Nanobody variants against the bacterial ribonuclease P protein

A phenylalanine on a helix crowded with lysines and arginines was the most distinctive residue of this site, an oily ring in strongly positive surroundings. It belonged to our target, the protein component of bacterial ribonuclease P, the enzyme that trims the 5′ ends of precursor tRNAs. All structures and binding changes here came from a model's predictions for each variant, and none was measured.

Target sequence: MKETYGPRERIRNKRDFLILFKEGKRYKDKYFNLIYLPNNLDFSRMAVIVSKKVGNAVARNKMKRWVRDLFRRNKEHLKHDLDILIIIKEEIQETSWKILRDNYLRAVKSIGKEQS

Starting nanobody: DVQLVESGGGLVQAGGSLRLSCAASGFTFSSDTMYWGRQAPGKGREWVSGISDDGSEKAYASSVKGRFTISRDNAKNTLYLQMNNLKPEDTALYYCAKLDFSDDDFSWYWGQGTQVTVSS

Structure prediction before any mutation:
């Protein structure tokens, strides 16, 4: 099983971000918010956004790496191809990898169940 | 260097109106999607509104829809937020924002903010 997050799987078009904010469904968590919308592709795309208030560049890059890893490893829980925006909240500084993983899994399983 | 400078905040009674402005420089404003965000005391920063580069698409958070109007003037490199029927819960530091590409993904670039205080 290939766990990828390649260039085509990244949301880069500025209009796509605005459409996600406008039309996307929301999932709220203590550590992150997800905004998601079905796309017309045969794969999911993701972007992660971190505020500078989360921490210094090292801390922000660590959080981005954790979230990208979670996306790569858990694509099977999404039953339709989605554009997914992940907004990291300040509370992420309080969490461990295991707690973040469990919360992310709950989120994508909930989204996947809703889509079916 | 990218600069976003907000103005137009102040103290206003509930039910009143304010118009915020954001002067932009250091990037091609007319080619960029622009946003307003806010941060209330003791809370995290939240998205308020967004507008496409040409102004053809506008989006609003549910808490402000129908009361706030985003607009832009690309000739003046200026973003606006008209805020009507203001409520005490609208009290916050309001930020003009854009997405910048860095570290293989996008991050927010925020201005310094303009304070809006709504008294009951």
């Amino acid at each position: 099983m290939k766990e990828t997050y390649g260039p085509r799987e990244r949301i880069r078009n500025k209009r796509d971000f605005l459409i996600l904010f406008k039309e996307g469904k929301r999932y709220k968590d203590k550590y992150f918010n997800l905004i998601y919308l079905p796309n017309n592709l045969d794969f999911s795309r993701m972007a992660v956004i971190v505020s500078k208030k989360v921490g210094n560049a090292v801390a922000r890059n660590k959080m981005k790496r954790w979230v990208r890893d979670l996306f790569r490893r858990n694509k099977e829980h999404l039953k339709h191809d989605l554009d997914i925006l992940i907004i990291i909240k300040e509370e992420i500084q309080e969490t461990s990898w295991k707690i973040l993983r469990d919360n992310y899994l709950r989120a994508v399983k909930s989204i996947g169940k809703e889509q079916s | 260097d990218v600069q976003l400078v907000e103005s137009g905040g102040g103290l206003v009674q509930a039910g009143g109106s304010l118009r915020l402005s954001c002067a932009a420089s250091g990037f091609t404003f007319s080619s960029d999607t622009m946003y307003w965000g806010r941060q209330a005391p003791g809370k995290g920063r939240e998205w308020v509104s967004g507008i496409s580069d040409d102004g053809s698409e506008k989006a609003y958070a549910s808490s402000v829809k129908g009361r706030f109007t985003i607009s832009r003037d690309n000739a003046k490199n200026t973003l606006y937020l008209q805020m009507n029927n203001l409520k005490p819960e609208d009290t916050a530091l309001y930020y003009c924002a854009k997405l910048d590409f860095s570290d293989d993904d996008f991050s927010w670039y925020w201005g310094q903010g303009t304070q809006v205080t709504v008294s009951s």

Numbering ran sequentially along each chain, without an antibody scheme. That phenylalanine was the target's Phe17, and it formed a hydrophobic stripe with Leu18 and Phe21. The starting nanobody met this surface with all three binding loops, CDR1 to CDR3, and with part of its framework. Each variant was made from the best design so far, which we will call the current lead.

1. We begin in CDR3 with Asp103Asn, which left predicted affinity about the same. The aspartate had only grazed the target's Asn61, and the asparagine found no regular partner. Even against so basic a protein, this particular negative charge apparently contributed little. The starting design remained the current lead.

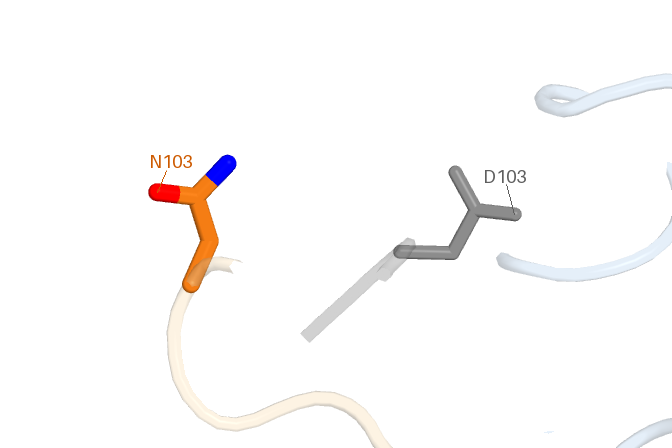
Asp103Asn, with the old binder laid onto the new pose, the old side chain gray and the new one orange; target residues are blue in close-ups, but none is near enough to appear here. Only one of the repeated predictions is pictured each time, with dashes for its possible hydrogen bonds; the discussion ignores those that don't recur across predictions.

2. Thr33Phe in CDR1 came together with Ile51Trp in CDR2, and the variant was far less likely to bind, by the model. Thr33 had rested against the target's Leu18, which Ile51 just brushed. With both enlarged, the nanobody could not be placed reliably. Crowding at the interface or within the nanobody was plausible, but neither substitution could be blamed individually, and both were dropped.

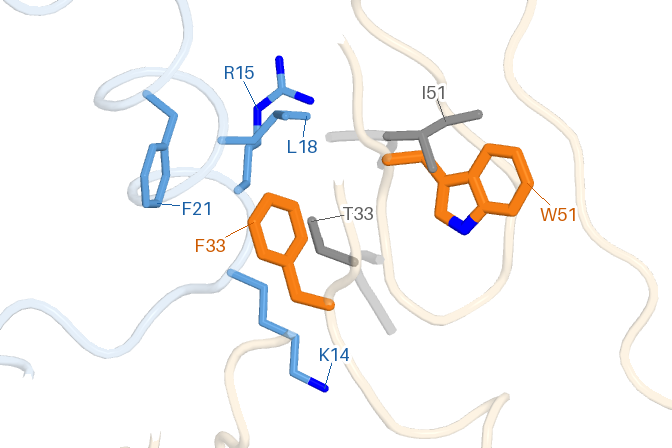
Thr33Phe and Ile51Trp, with target residues Lys14, Arg15, Leu18 and Phe21.

3. With Gly50Arg in CDR2, predicted affinity was much lower. The glycine had lain just within reach of the target's Leu18, and the variant gave no trustworthy complex. A long, positive side chain probably had little room there, and the basic surface nearby would hardly have welcomed it. The current lead kept its glycine.

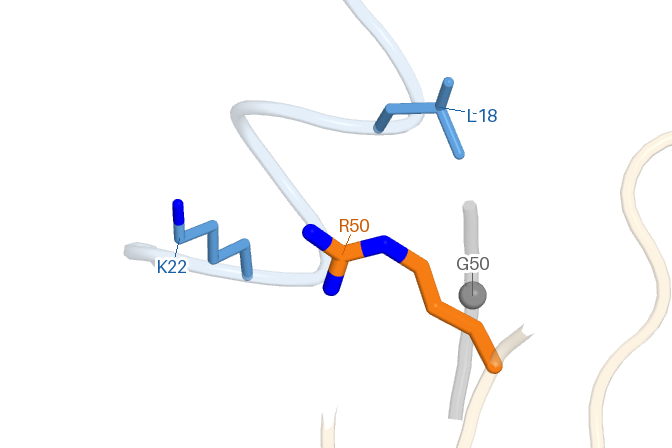
Gly50Arg, shown with the target's Leu18 and Lys22.

4. Two CDR3 substitutions, Asp104Pro and Trp108Phe, together lowered predicted affinity sharply. Asp104 had made glancing contact with the target's Arg10 and Arg68, while Trp108 had lain against its Phe21 and Ile49. No convincing binding arrangement remained. Proline removed a charge and restricted the backbone, and phenylalanine offered a smaller ring, but this variant could not separate those effects. The pair was discarded.

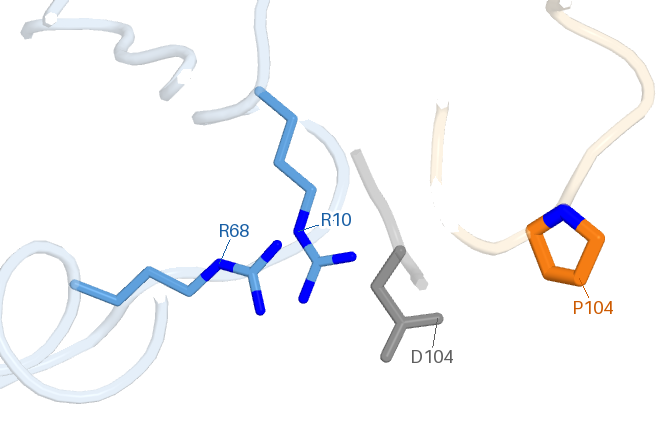
Asp104Pro, with the variant laid onto the earlier design's pose beside target residues Arg10 and Arg68.

5. With Glu57Leu in CDR2, predicted affinity was higher. The glutamate had formed a salt bridge with the target's Lys22. Leucine gave that up and instead nestled among the target's Arg15, Leu18, Ile19 and Lys22. Remember that arginine and lysine carry hydrocarbon stems beneath their charges. Covering those stems and their nonpolar neighbours was probably worth more than the ion pair. This variant became the current lead.

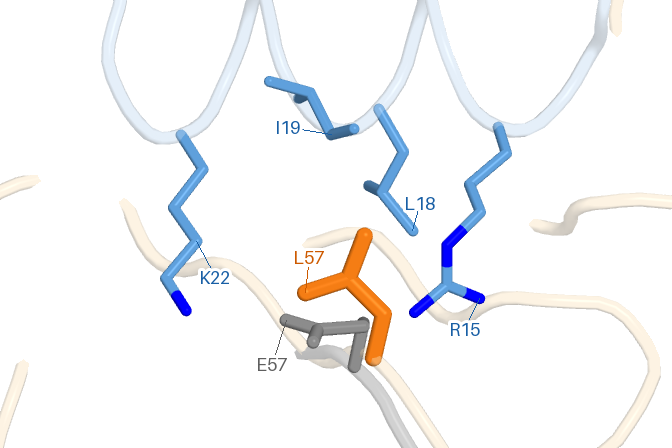
Glu57Leu among target residues Arg15, Leu18, Ile19 and Lys22.

6. At the same position, Leu57Ile was about equally likely to bind, by the model. Isoleucine stayed against the target's Arg15 and Leu18 but no longer engaged Ile19 or Lys22. This suggested that nonpolar cover around Arg15 and Leu18 mattered more than the side chain's exact shape. Leucine stayed in the current lead.

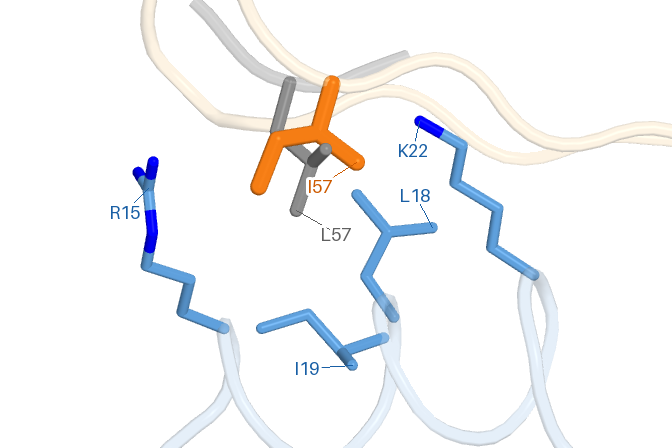
Leu57Ile, with the target's Arg15, Leu18, Ile19 and Lys22.

7. Combining Asp32Asn in CDR1 with Leu57Glu made predicted affinity far lower. Asp32 had both touched and formed a salt bridge with the target's Lys14, and Leu57 had covered the patch around its Leu18. The model now found no dependable placement. Since the starting design had docked with Glu57, the reversion alone seemed insufficient, and losing the charge at position 32 probably added to the damage. Neither substitution was kept.

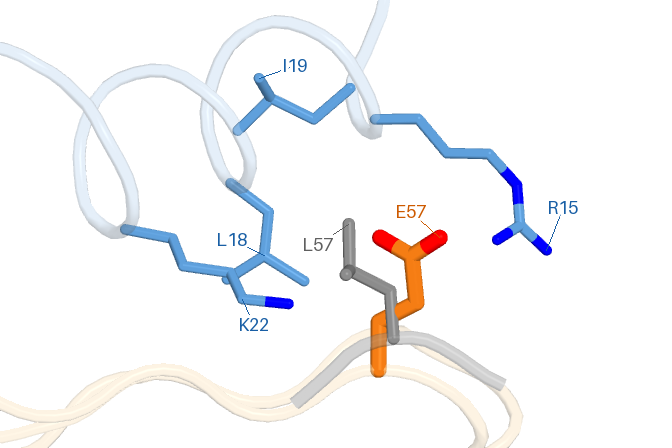
Leu57Glu, with target residues Arg15, Leu18, Ile19 and Lys22.

8. Tyr35Met in CDR1 left the nanobody much less likely to bind, by the model. The tyrosine had leaned on the target's Phe21, whereas the methionine variant could not be positioned with any certainty. Hydrophobicity alone was apparently not enough, perhaps because a flexible chain could not stand in for a broad, rigid ring. Tyr35 was retained.

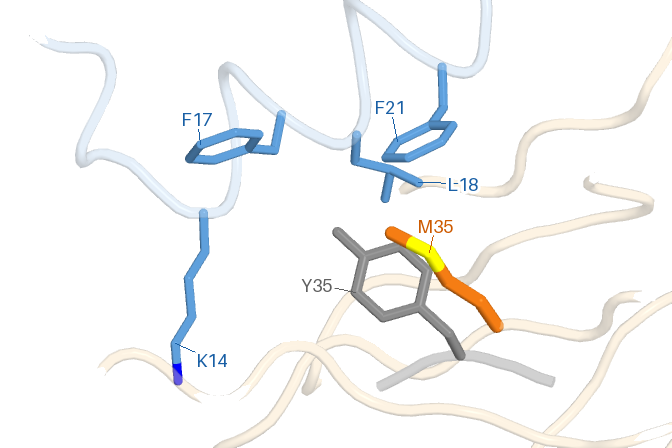
Tyr35Met beside the target's Lys14, Phe17, Leu18 and Phe21.

9. Also in CDR1, Thr33Asp gave a much lower predicted affinity. Aspartate still lay against the target's Leu18, as threonine had. The binder's Tyr35 gained contact with that leucine, while its Asp32 lost packing against the target's Lys14. The likeliest cost was that of pulling a charged group away from water to face a nonpolar side chain. The current lead was unchanged.

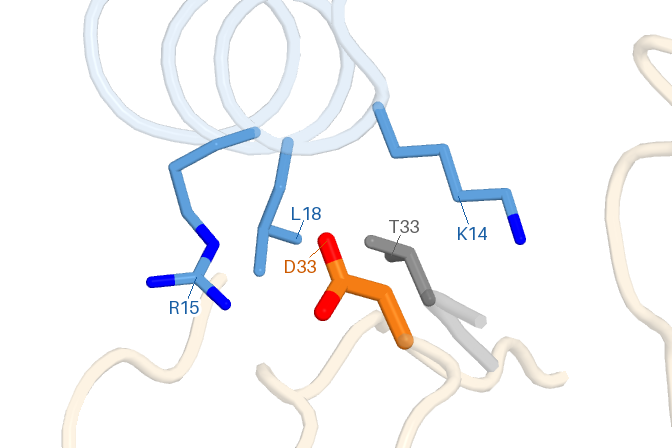
Thr33Asp, with target residues Lys14, Arg15 and Leu18.

10. Predicted affinity hardly moved with Phe101Ile in CDR3. The phenylalanine had only skimmed the target's Arg12, whereas isoleucine settled against Arg12, Lys14 and Phe17. You might have expected a gain from that, so the contacts did not explain the result. Phe101 stayed.

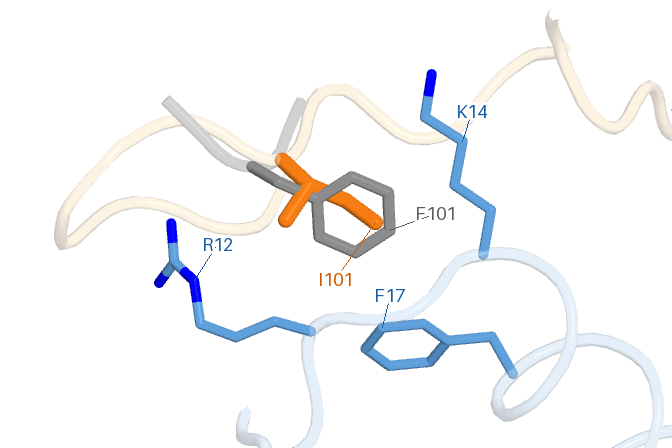
Phe101Ile, with the target's Arg12, Lys14 and Phe17.

11. Back in CDR1, Asp32Ser made binding far less likely, by the model. Serine could not reproduce the aspartate's salt bridge to the target's Lys14, and no reliable complex emerged. This time the substitution stood alone, which strengthened the inference from variant 7 that position 32 needed a negative charge and that polarity would not suffice. The current lead kept Asp32.

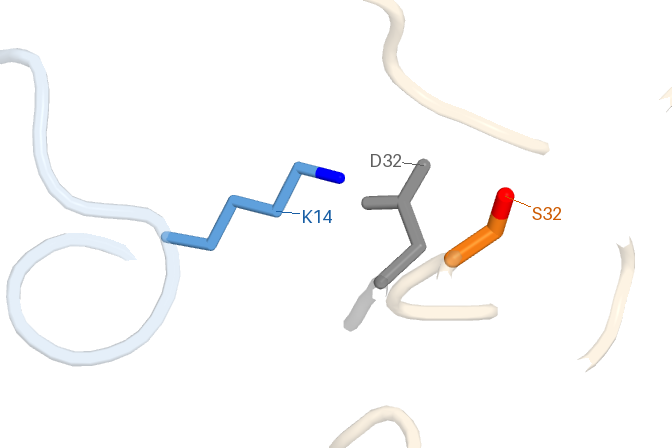
Asp32Ser beside the target's Lys14.

12. Phe106Asp in CDR3 lowered predicted affinity. The ring had packed against the target's Arg12 and Phe17; aspartate instead made a salt bridge with Arg10 and a backbone hydrogen bond with Lys64. The binder's Asp105 also gained a salt bridge to the target's Arg60, while its Asp104 lost the one it had with Arg10 in the current lead. These reshuffled polar contacts apparently could not repay the lost hydrophobic packing, and the substitution was dropped.

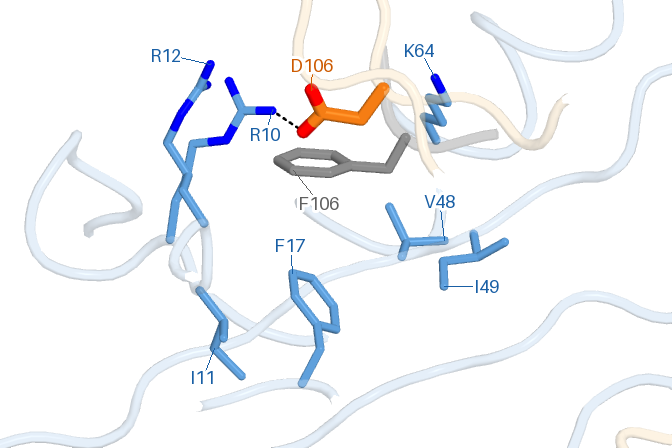
Phe106Asp, with target residues including Arg10, Arg12, Phe17 and Lys64.

13. Trp108Phe, now on its own, left predicted affinity essentially level. The smaller ring still met the target's Phe21 and Ile49. The binder's Asp32 and Leu57 lost packing against the target's Lys14 and Lys22, respectively, at no evident cost. That pointed to Asp104Pro as the likelier trouble in variant 4, although the current lead had changed in between. Trp108 was retained.

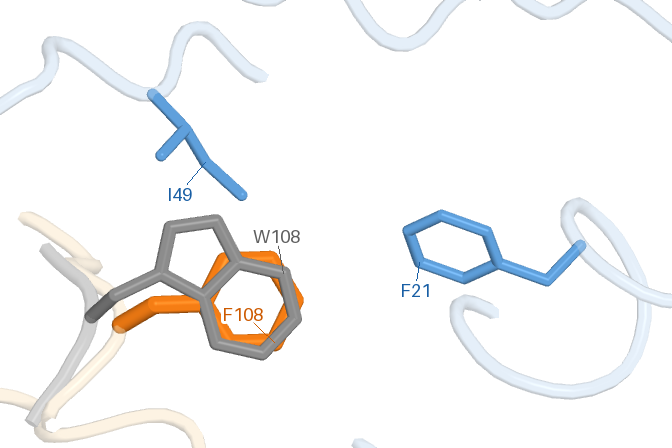
Trp108Phe, with the target's Phe21 and Ile49.

14. The CDR2 pair Leu57Glu and Ala59Glu was much less likely to bind, by the model. Both original residues had touched the target's Lys22, with leucine also covering Arg15, Leu18 and Ile19. Although acids might seem natural partners for that lysine, the variant had no credible docking. Glu57 had been tolerated in the starting design, so Glu59 probably contributed, through its bulk or through repulsion between the acids. Neither was carried forward.

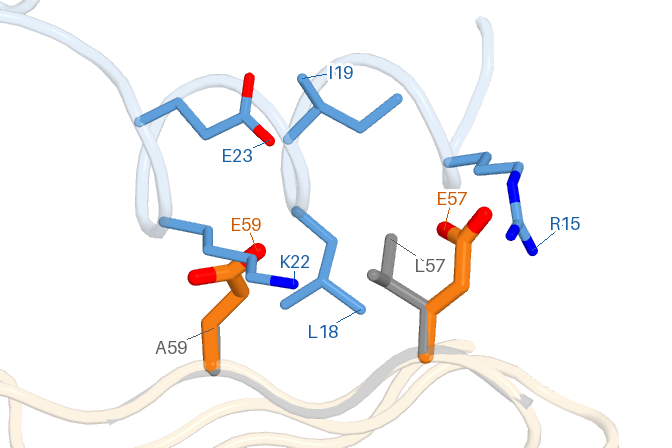
Leu57Glu and Ala59Glu, with the variant laid onto the earlier design's pose beside target residues Arg15, Leu18, Ile19, Lys22 and Glu23.

15. When Leu99Lys and Phe106Ser were combined in CDR3, predicted affinity was lower. Lysine kept leucine's contact with the target's Phe17, but serine gave up the ring's packing against Arg12 and Phe17 and merely grazed Val48 and Lys64. The binder's Tyr35 and Trp108 picked up contacts with the target's Leu18 and Phe17, respectively. Meanwhile, Asp32 lost packing against the target's Lys14, and Asp105 lost a salt bridge to the target's Lys64. A more polar environment around Phe17 was a plausible cause, though the blame could not be divided. The current lead stood.

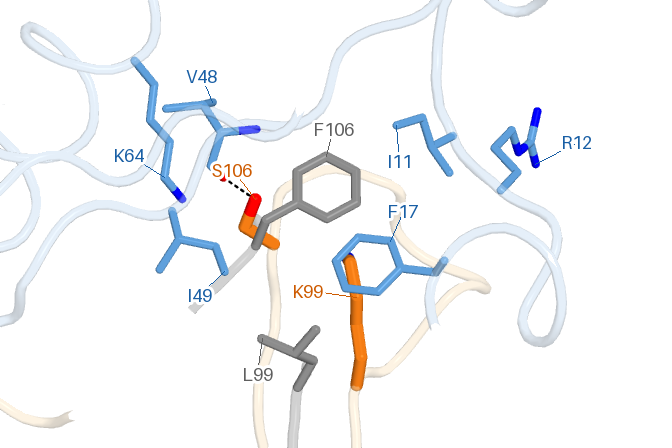
Leu99Lys and Phe106Ser, with target residues including Arg12, Phe17, Val48 and Lys64.

16. Thr33Tyr in CDR1 came together with Ser102Lys in CDR3, and the variant was more likely to bind, by the model. Where threonine had met only the target's Leu18, tyrosine spread across Lys14, Arg15 and Leu18. The binder's Asp32 lost its packing against that lysine, and its Ser56 lost a hydrogen bond to that arginine. Position 102 had no lasting target contact before or after, so tyrosine was the more plausible contributor, but no variant isolated it. The fit of a ring here also cast suspicion on Ile51Trp in variant 2. Both Tyr33 and Lys102 entered the current lead.

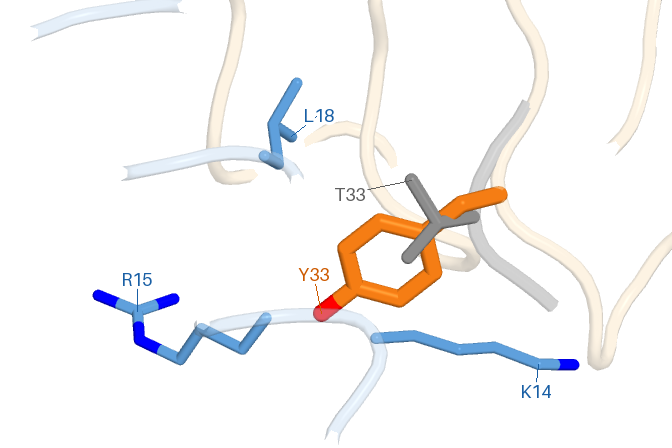
Thr33Tyr, with the target's Lys14, Arg15 and Leu18.

17. Phe106Ile in CDR3 raised predicted affinity. Phenylalanine had lain against the target's Arg12 and Phe17, whereas isoleucine engaged Phe17 and Ile49. The binder's Phe101 now reached the target's Lys14 and Phe17, and its Tyr35 reached the target's Leu18, although its Asp105 lost a salt bridge to the target's Arg68. Taken with the aspartate and serine variants, this suggested that position 106 needed to be hydrophobic, and that a compact, branched shape fitted better than a ring. This became the current lead.

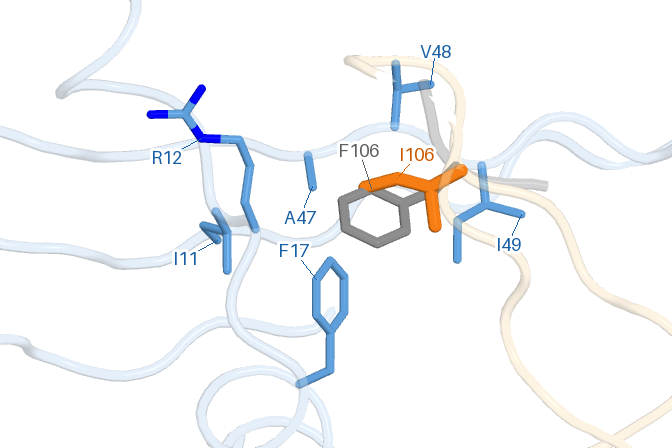
Phe106Ile, with target residues including Arg12, Phe17 and Ile49.

18. Next door, Ser107Arg made no real difference to predicted affinity. Serine had lightly brushed the target's Ile49 and Lys52, and arginine held no consistent contact, while the binder's Phe101 gained packing against the target's Arg12. The added positive charge was presumably tolerated because it stayed clear of the basic surface. The current lead kept serine.

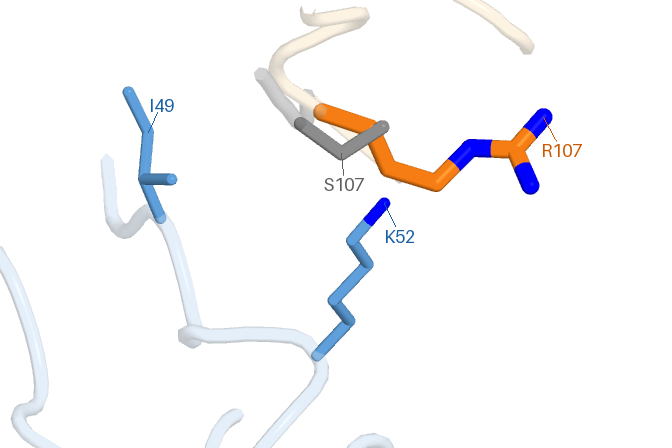
Ser107Arg, with the target's Ile49 and Lys52.

19. With Ile51Leu in CDR2, the nanobody was about as likely to bind as before, by the model. Either side chain made only marginal contact with the target's Leu18. The binder's Phe101 gained contact with the target's Arg12, and its framework Arg45 no longer sat near the like charge of the target's Lys53, but neither shift brought a clear benefit. This conservative substitution was not carried forward.

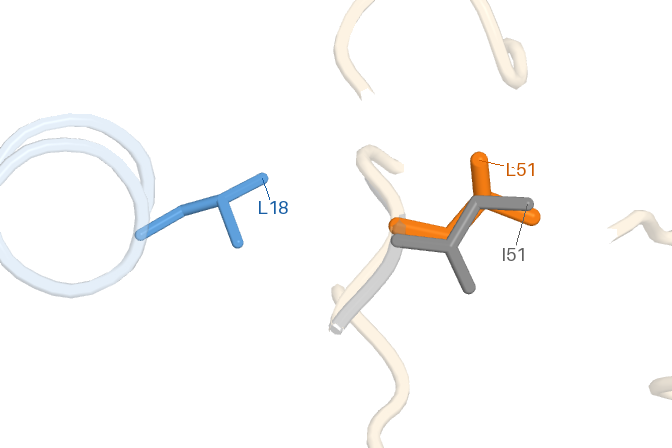
Ile51Leu beside the target's Leu18.

The best design overall was therefore variant 17, carrying Thr33Tyr, Glu57Leu, Ser102Lys and Phe106Ile. Its predicted affinity was far higher than that of the starting nanobody, and the model was confident of its interface.

Final sequence: DVQLVESGGGLVQAGGSLRLSCAASGFTFSSDYMYWGRQAPGKGREWVSGISDDGSLKAYASSVKGRFTISRDNAKNTLYLQMNNLKPEDTALYYCAKLDFKDDDISWYWGQGTQVTVSS

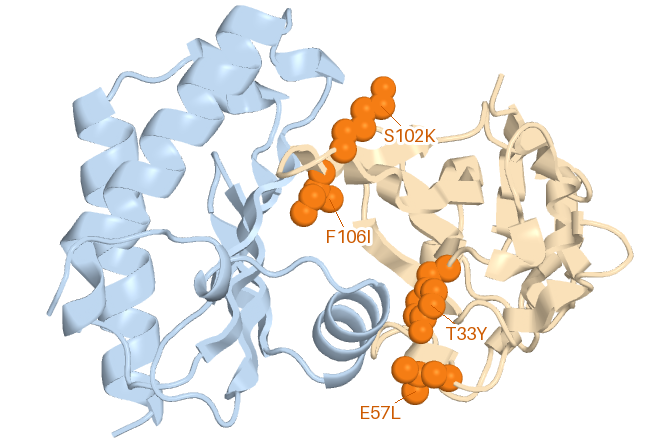
The whole final complex, with the target pale blue, the binder pale orange and the side chains that differ from the start as orange spheres.

So what did this target want from a binder? Above all, the predictions favored nonpolar cover over its Phe17, Leu18, Phe21 and Ile49. On the binder, that meant leucine or isoleucine at 57, isoleucine at 106, tyrosine at 35 and an aromatic ring at 108, where tryptophan and phenylalanine served about equally. Tyrosine at 33 was favored too, though it was tried only alongside Lys102. The binder's Trp47, Ala59, Leu99 and Phe101 completed the packing.

Around that centre, the predictions favored acids with specific partners, most clearly the binder's Asp32 facing the target's Lys14. In the final complex, the binder's Asp104 and Asp105 also paired with the target's Arg10 and Lys64, respectively. The model disfavored acids at binder positions 33, 57 and 106, arginine in place of Gly50 and, less certainly, glutamate at 59, proline at 104 and tryptophan at 51. For all the target's positive charge, the best predicted binding came from keeping the centre of the interface hydrophobic and the acids at its rim.